Mutations in a minibinder against Si:ch211-125e6.11

The target was Si:ch211-125e6.11 from Cypriniformes, possibly one domain of it: MAMLRNLLLLFMLSIGNASGSCPYGWINTGVKCYKFFSQSVSWITAEKNCQGFGGNLASVHNRLENDFLMNMVPSSSRCWIGGHDGEQEGQWLWTDGSMFDYNNWCSDEPNNQRSENCMEINWTSNHCWNDQGCSTSMGFMCERKL

The starting minibinder was: MKEIIMDNEEFKKFLSSDKEFQEEMLEKGELVFTDTDEEGTTYRLRFYKEGEGYVFAIKNLNTGEEIKESLPKENALHLLKYFQLMFKYFQ

Predicted structure:
């Protein structure tokens, strides 16, 4: 009988080698540290709080990251992540400077209505993204490099 | 502490279960899963309660090398979900 995928083993060995790299209470995936904060704040306040921890609002680059972050958010909570398009509408960027190379927009999103220039997750039960007015208050997901 | 030995299907069920079920299992004893990779290396995974949190351990039974990590309860439960998702998306 074959072992569960070598990736699971490599992941556990990786987090063991990097176990001291994340702040207390943050989750170490072997790639990044993550933490959800339930304090309801505007998007810019959320980004500044994450920067205060040495990180940014989270970026998302594949379905594994998307589904994992959605699972970390309490089921009834909304959550800021690092996407924004306020410099030029329709041109989404991550605050951490990583490439915007993956998306999981909810149906009919982004709808480009009325300067909704900030990105939230958990808009619906379908684990998808929505654009939202940046002054809206909600919880937020921080990331930090190991 | 009593060892609870899981086969492949029991391990998959444990990973895919909600956190309440996972917590109940970890209260009953030390969960043990062993498997051999394609190169003949046998690994043993152990999950058990220690104090207010959990320990995840993996041991290479061919070399005796072991890695253990103590995690707060919430972190451990989220990490079990991450393992499930990795298994789901990488065959």
């Amino acid at each position: 009988m074959a072992m569960l995928r070598n990736l699971l083993l490599l992941f556990m060995l990786s987090i063991g080698n990097a176990s001291g790299s994340c702040p207390y209470g943050w989750i170490n995936t072997g790639v990044k540290c993550y933490k959800f904060f339930s304090q309801s704040v505007s998007w810019i306040t959320a980004e500044k709080n994450c920067q205060g921890f040495g990180g940014n609002l989270a970026s998302v680059h594949n379905r594994l990251e998307n589904d994992f972050l959605m699972n970390m958010v309490p089921s009834s909570s909304r959550c800021w992540i690092g996407g924004h398009d306020g410099e030029q509408e329709g041109q989404w960027l991550w605050t951490d400077g990583s490439m915007f190379d993956y998306n999981n927009w909810c149906s009919d999103e982004p709808n480009n209505q009325r300067s909704e220039n900030c990105m939230e997750i958990n808009w619906t039960s379908n684990h998808c993204w929505n654009d939202q007015g940046c002054s809206t208050s909600m919880g937020f997901m921080c990331e930090r490099k190991l | 502490m009593k060892e609870i030995i899981m086969d492949n299907e029991e391990f998959k069920k444990f990973l895919s279960s909600d956190k309440e079920f996972q917590e109940e299992m970890l209260e009953k004893g030390e969960l043990v899963f062993t498997d051999t990779d394609e190169e003949g290396t046998t690994y043993r995974l152990r999950f058990y309660k220690e104090g207010e949190g959990y320990v995840f351990a993996i041991k290479n039974l061919n070399t005796g090398e072991e890695i253990k990590e103590s995690l707060p309860k919430e972190n451990a439960l989220h990490l079990l979900k991450y393992f499930q998702l990795m298994f789901k998306y990488f065959q």

All structures and mutation effects below came from computational predictions, not from measurements.

1. The first variant combined T36->W, Y82->T and F83->V, and predicted affinity fell sharply from that of the starting design, which remained the template. In the binder's third helix, Y82 had rested against the target's T29, L64 and F68, and F83 against its F11, while T36 in strand 2 had no steady partner. The variant could not be placed reliably. Shrinking both aromatic residues probably removed hydrophobic packing, though no mutation was tested alone.

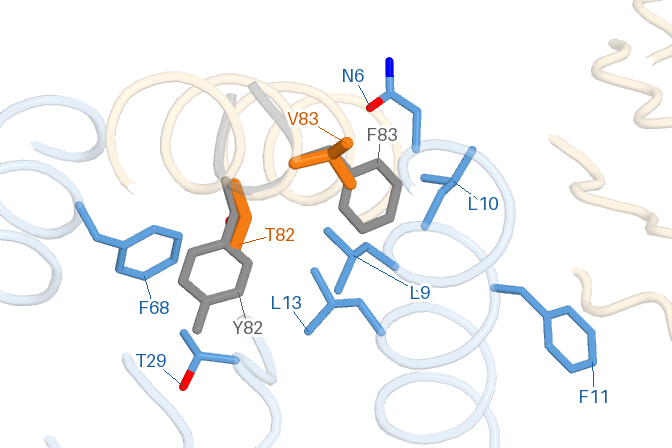
Y82->T and F83->V near target F11, T29 and F68, with old side chains gray, new ones orange and target residues blue. Throughout, dashed lines are the polar contacts of just the one model drawn; the text goes by what most predictions agree on, which may be fewer bonds.

2. K81->S and M86->W, both in helix 3, were predicted to be very harmful together. The lysine had lain against target N71 and the methionine against target F11 and L64. No dependable complex emerged, so it could only be inferred that serine was too short, or that a rigid indole fitted poorly where a flexible methionine had been.

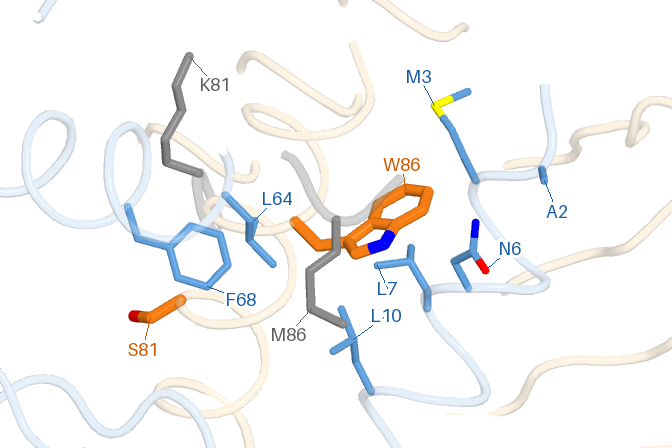
M86->W and K81->S, shown with target L7, L10, L64 and F68.

3. With L71->M in strand 5, predicted affinity rose. Leucine had made no consistent contact, and methionine only grazed target Y24. Nearby, however, binder P72 gained packing against target G25, and binder N75 formed a hydrogen bond to the G25 backbone. The benefit may therefore have been indirect, with this edge of the binder settling better against the target loop. This variant became the template.

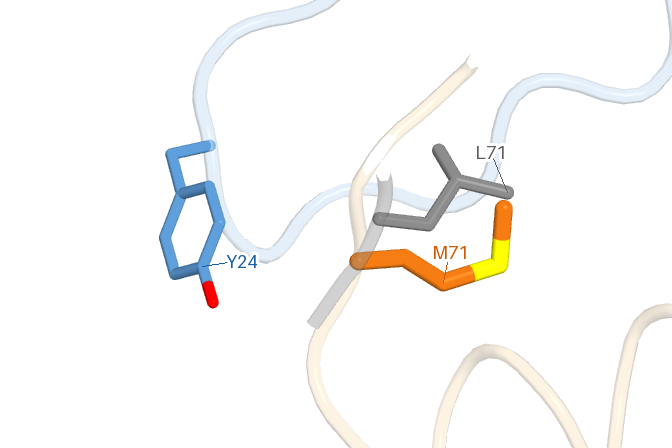
L71->M beside target Y24.

4. Pairing N75->Y with F83->I in helix 3 lowered predicted affinity. Tyrosine kept the contact with target I27 but lost the hydrogen bond to target G25, and position 83 moved from target L7 to L8 and F11. Binder P72 also came away from target Y24 and G25, and binder L85 from target L64. Losing the amide that held the loop backbone was a plausible cause, although F83->I may have contributed.

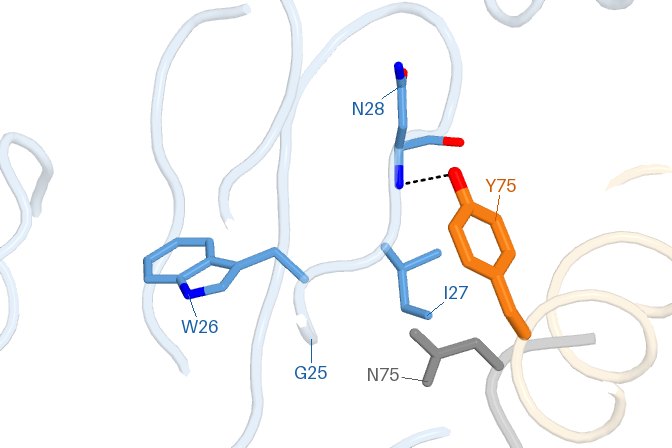
N75->Y beside target G25, W26, I27 and N28.

5. F56->Y in strand 4 and Y89->L in helix 3 were jointly predicted to be harmful. F56 had sat against target F11, whereas the more polar tyrosine only brushed target F11, I15 and N28. Leucine at 89 still reached target R63 and L64 but gave up both packing and a hydrogen bond with target D67. Binder L85 lost target L64 too.

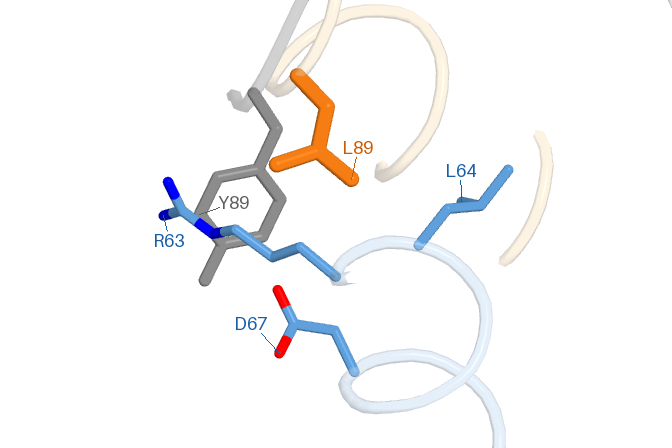
Y89->L with target R63, L64 and D67.

6. When Y89->L was made alone, predicted affinity again fell. Of the tyrosine's target partners, R63, L64 and D67, leucine retained only L64, and binder M86 lost touch with target L7. This mutation was thus costly even without F56->Y. The site seemed to suit a ring long enough to lie along the target helix, tipped with a hydroxyl for the aspartate.

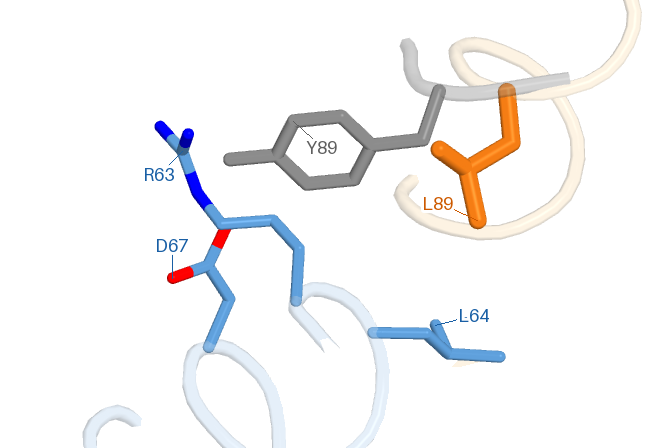
Y89->L as a single mutation, beside target R63, L64 and D67.

7. Q91->G, at the binder's C terminus, was predicted to be harmless. Glutamine and glycine alike only skimmed target M3, so the side chain apparently contributed little. The template kept Q91.

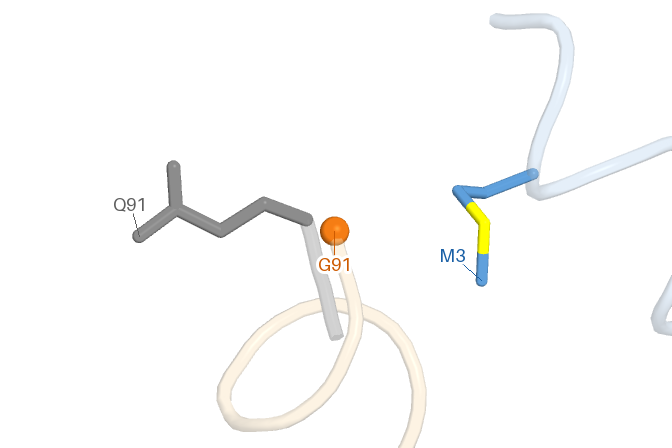
Q91->G near target M3.

8. After E69->K in strand 5 and Y82->S in helix 3, predicted affinity dropped steeply. E69 had lain against target F11 and I15, and Y82 had spanned target T29, L64 and F68. The variant had no trustworthy placement. A small polar residue at 82 probably left that largely hydrophobic patch uncovered, as in variant 1, but the charge reversal at 69 could not be excluded.

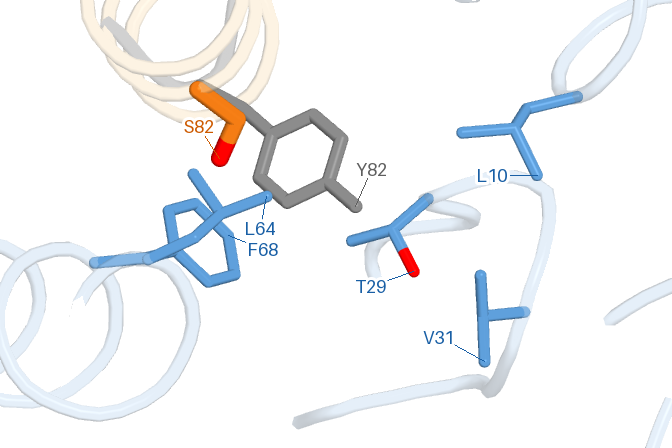
Y82->S laid onto the template's pose, near target T29, L64 and F68.

9. P72->F, in the loop before helix 3, was predicted to be strongly harmful. Proline had nestled against target Y24 and G25, and with phenylalanine the binding geometry became uncertain. Proline is compact and restricts the backbone, so the replacement may have loosened the turn, crowded the target loop, or both.

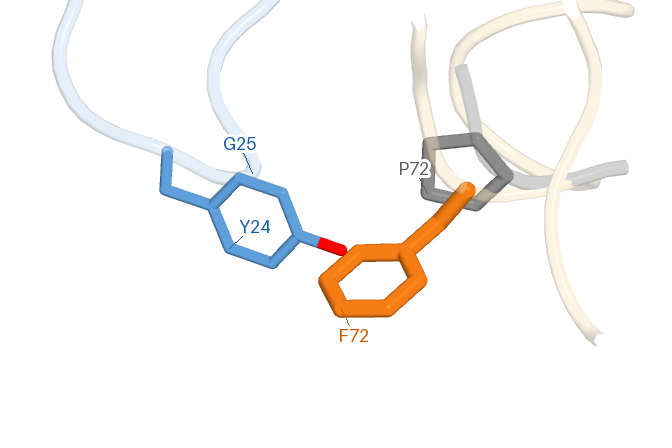
P72->F next to target Y24 and G25.

10. I67->Y in strand 5 and K81->L in helix 3 left predicted affinity about level. Position 67 kept target I15 and exchanged target M12 for G16. Leucine at 81 met target N71 just as lysine had, suggesting that this contact relied more on the aliphatic chain than on the charge. Neither mutation was carried forward.

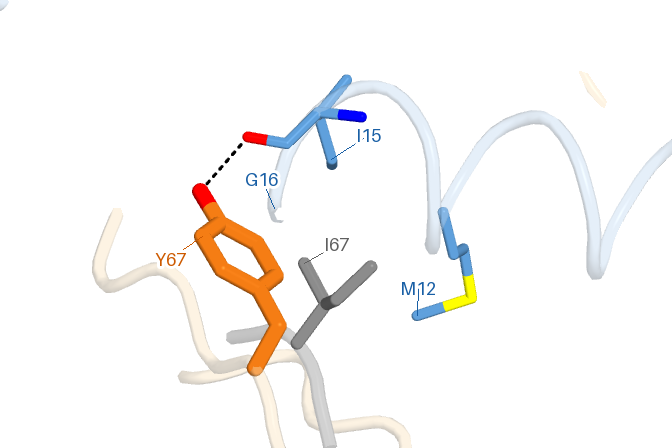
I67->Y alongside target M12, I15 and G16.

11. E69->Y, N75->V and F90->Y came next, and predicted affinity fell a long way. In the template, E69 touched target F11 and I15, N75 bonded to the target's G25 backbone, and F90, just past helix 3, leaned on target L64. Valine's side chain cannot form that hydrogen bond, which offered one explanation, but with no reliable model of the complex the effects could not be separated.

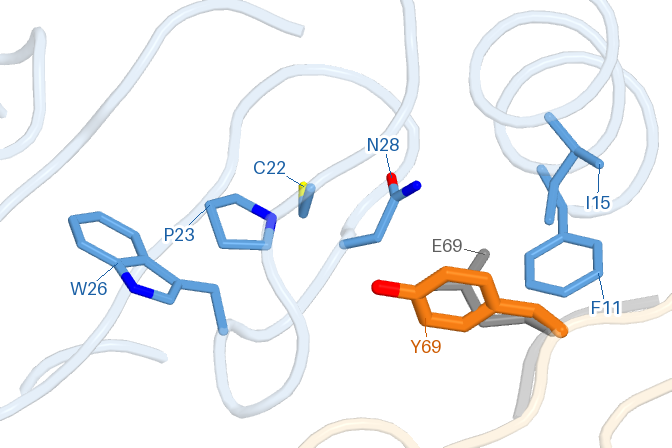
E69->Y laid onto the template's pose, near target F11, I15, W26 and N28.

12. The combination of D35->S, P72->E and H78->Q was predicted to do severe harm. D35 in strand 2 had contacted target L4, P72 target Y24 and G25, and H78 in helix 3 target I27 and M72. The new contacts could not be established. Variant 9 made the loss of proline a reasonable suspect, though trading the flat histidine ring for a flexible amide might also have cost packing.

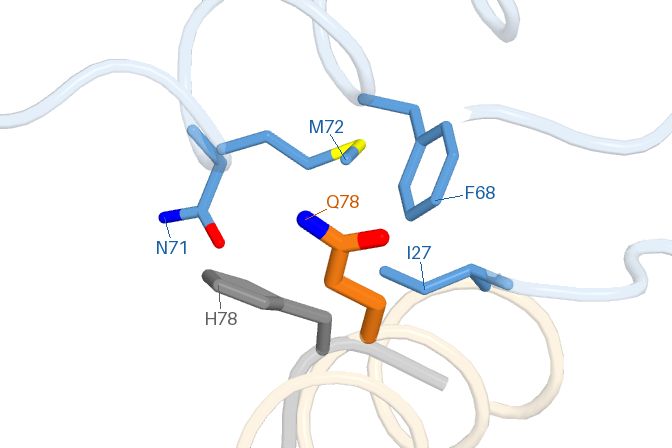
H78->Q laid onto the template's pose, among target I27, F68, N71 and M72.

13. N75->F alone sent predicted affinity far down. Asparagine had combined packing on target I27 with a hydrogen bond to target G25, and phenylalanine, bulkier and unable to make that bond, gave no convincing pose. The similarly large tyrosine had been less damaging in variant 4, albeit alongside F83->I, so size was probably not the whole explanation.

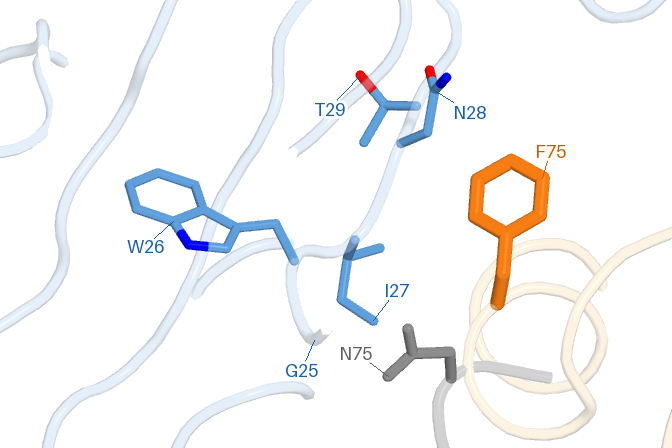
N75->F beside the target loop from G25 to T29.

14. I67->V together with N75->F was also predicted to be very harmful. I67 had rested on target M12 and I15, and the variant's position on the target was again unresolved. Because N75->F had produced a large drop by itself, the result showed only that valine at 67 did not rescue it.

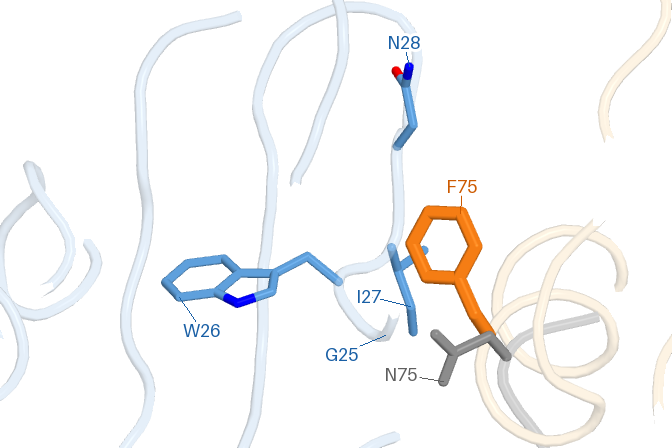
N75->F laid onto the template's pose, with target G25, W26, I27 and N28.

15. With M71->S, Y82->E and M86->V, predicted affinity plunged. M71 had lightly touched target Y24, Y82 had covered target T29, L64 and F68, and M86 had reached target L7, L10 and L64. No credible complex was obtained. A carboxylate facing nonpolar residues and a shorter side chain among the leucines both looked unfavorable, and the helpful methionine at 71 was gone as well.

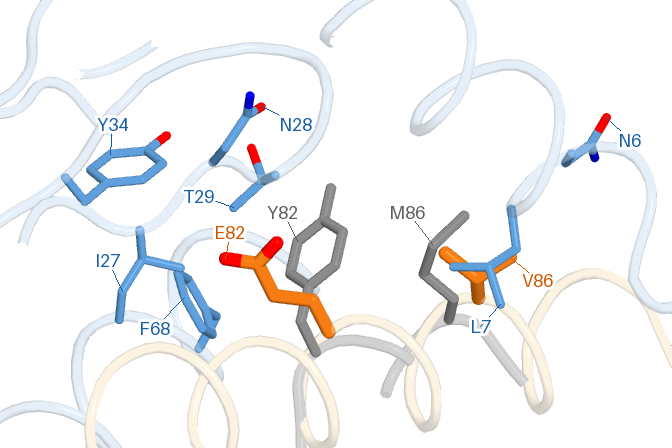
M86->V and Y82->E laid onto the template's pose, near target L7, T29 and F68.

16. L15->W in helix 1, G53->V in strand 4 and S70->R in strand 5 were predicted to be helpful as a set. Tryptophan reached target L8, where leucine had had no stable contact. Position 53 stayed off the interface, and position 70 lost a faint contact with target Y24. Elsewhere, binder F11 gained target M1 and L4, and binder E69 hydrogen-bonded to target S19, while P72 left target Y24 and G25. Extra packing on the target's N-terminal helix may have explained the gain, but no mutation was isolated. All three entered the template.

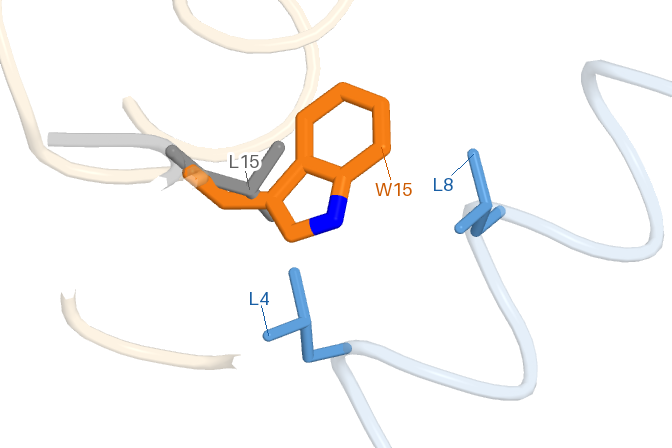
L15->W near target L4 and L8, with the earlier binder laid onto the new pose.

17. D35->L in strand 2 reduced predicted affinity. In this template the aspartate formed a salt bridge with target R5, whereas leucine found no lasting partner. Binder N8 and F11 lost target M1, and binder F11 also lost target L4, although P72 regained target Y24. The charge pair probably helped hold the start of the target helix in this pose.

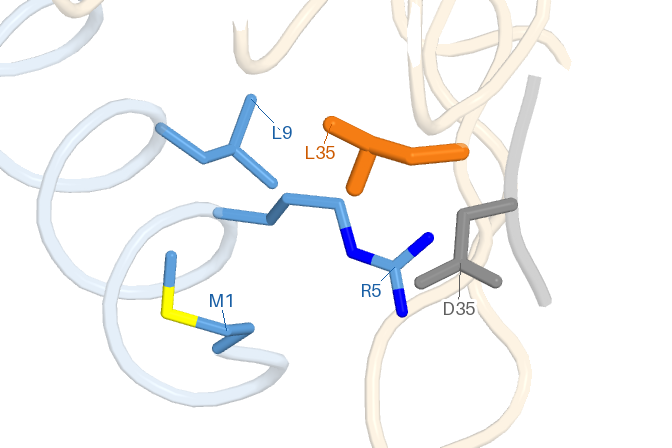
D35->L with target M1, R5 and L9.

18. F33->M, also in strand 2, made little difference to predicted affinity. Phenylalanine had been only marginally in contact with target M1, and methionine had no regular partner. Binder P72 recovered target Y24, while binder F87 and F90 lost target M3 and L7 respectively, changes that may have offset each other. The template retained F33.

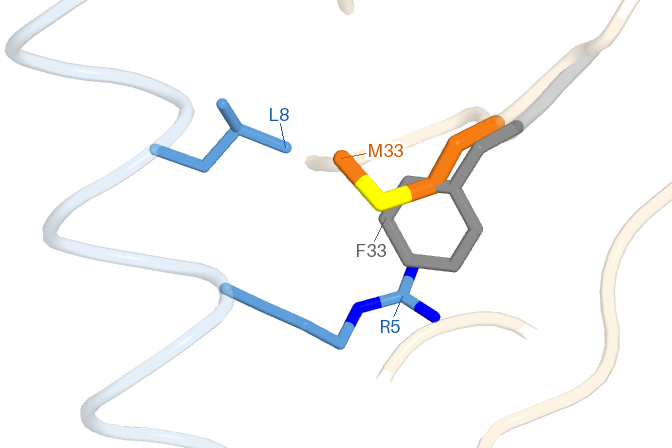
F33->M near target R5 and L8, with the earlier binder laid onto the new pose.

19. The reversion W15->L was combined with I67->K, and predicted affinity rose. The pose shifted, with lysine lying against target I15 and G16 where isoleucine had met target L13. Position 15 gave up target L8 and only grazed L7. Binder P72 and F90 picked up target Y24 and L64 respectively, while binder N8 lost target M1 and binder F11 lost target M1 and L8. Lysine's long chain may have suited the end of the target helix by packing while leaving its charge exposed, but the reversion could also have mattered. Both mutations were kept.

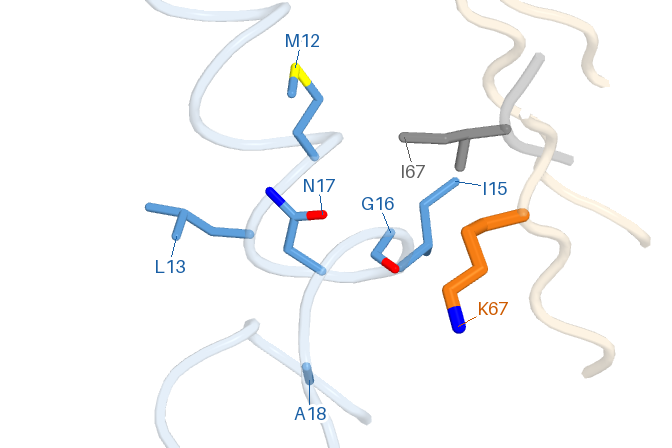
I67->K beside target M12, L13, I15 and G16.

Variant 19 was the best overall. It differed from the start by G53->V, I67->K, S70->R and L71->M, and its predicted affinity was far higher, with a confidently modelled interface.

Its sequence was: MKEIIMDNEEFKKFLSSDKEFQEEMLEKGELVFTDTDEEGTTYRLRFYKEGEVYVFAIKNLNTGEEKKERMPKENALHLLKYFQLMFKYFQ

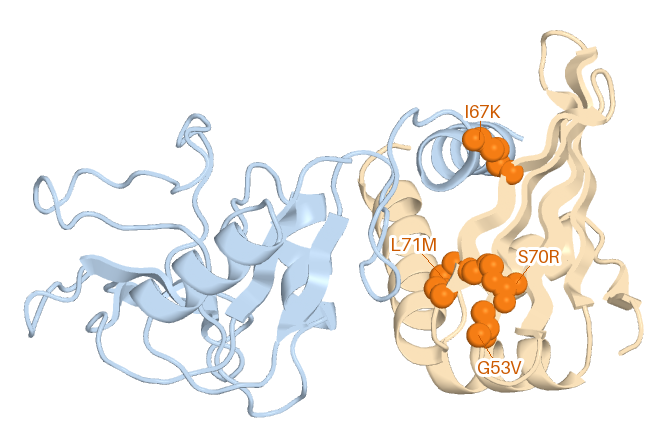
The final complex, with the target pale blue, the binder pale orange and the side chains that differ from the start as orange spheres.

The predictions favored a binder whose third helix carried a broad, mostly hydrophobic contact. They supported an aromatic Y82 against target T29, L64 and F68, a flexible M86 against target L10 and L64, and F83 against target L7 and F11, although these positions were changed only in combinations, as was H78 against target I27 and M72. Single mutations gave firmer support for a compact proline at 72 beside target Y24, a small hydrogen-bonding asparagine at 75 for the target's G25 backbone, and a tyrosine at 89 to reach target D67. Methionine was preferred to leucine at 71.

The target's N-terminal helix was met in the final model by nonpolar and aromatic side chains on the binder's sheet, including Y43, L45, F47, F56 and I58. An acidic partner for target R5 also appeared useful, supplied by D35 in an earlier pose and by E38 in the final one. Binder positions 33, 67, 81 and 91 accepted at least some substitutions. The predictions argued against aromatic replacements at 72 or 75, leucine at 35 or 89 and, less certainly, small or charged residues at 82. Added hydrophobicity was generally a poor trade where it removed a hydrogen bond or salt bridge.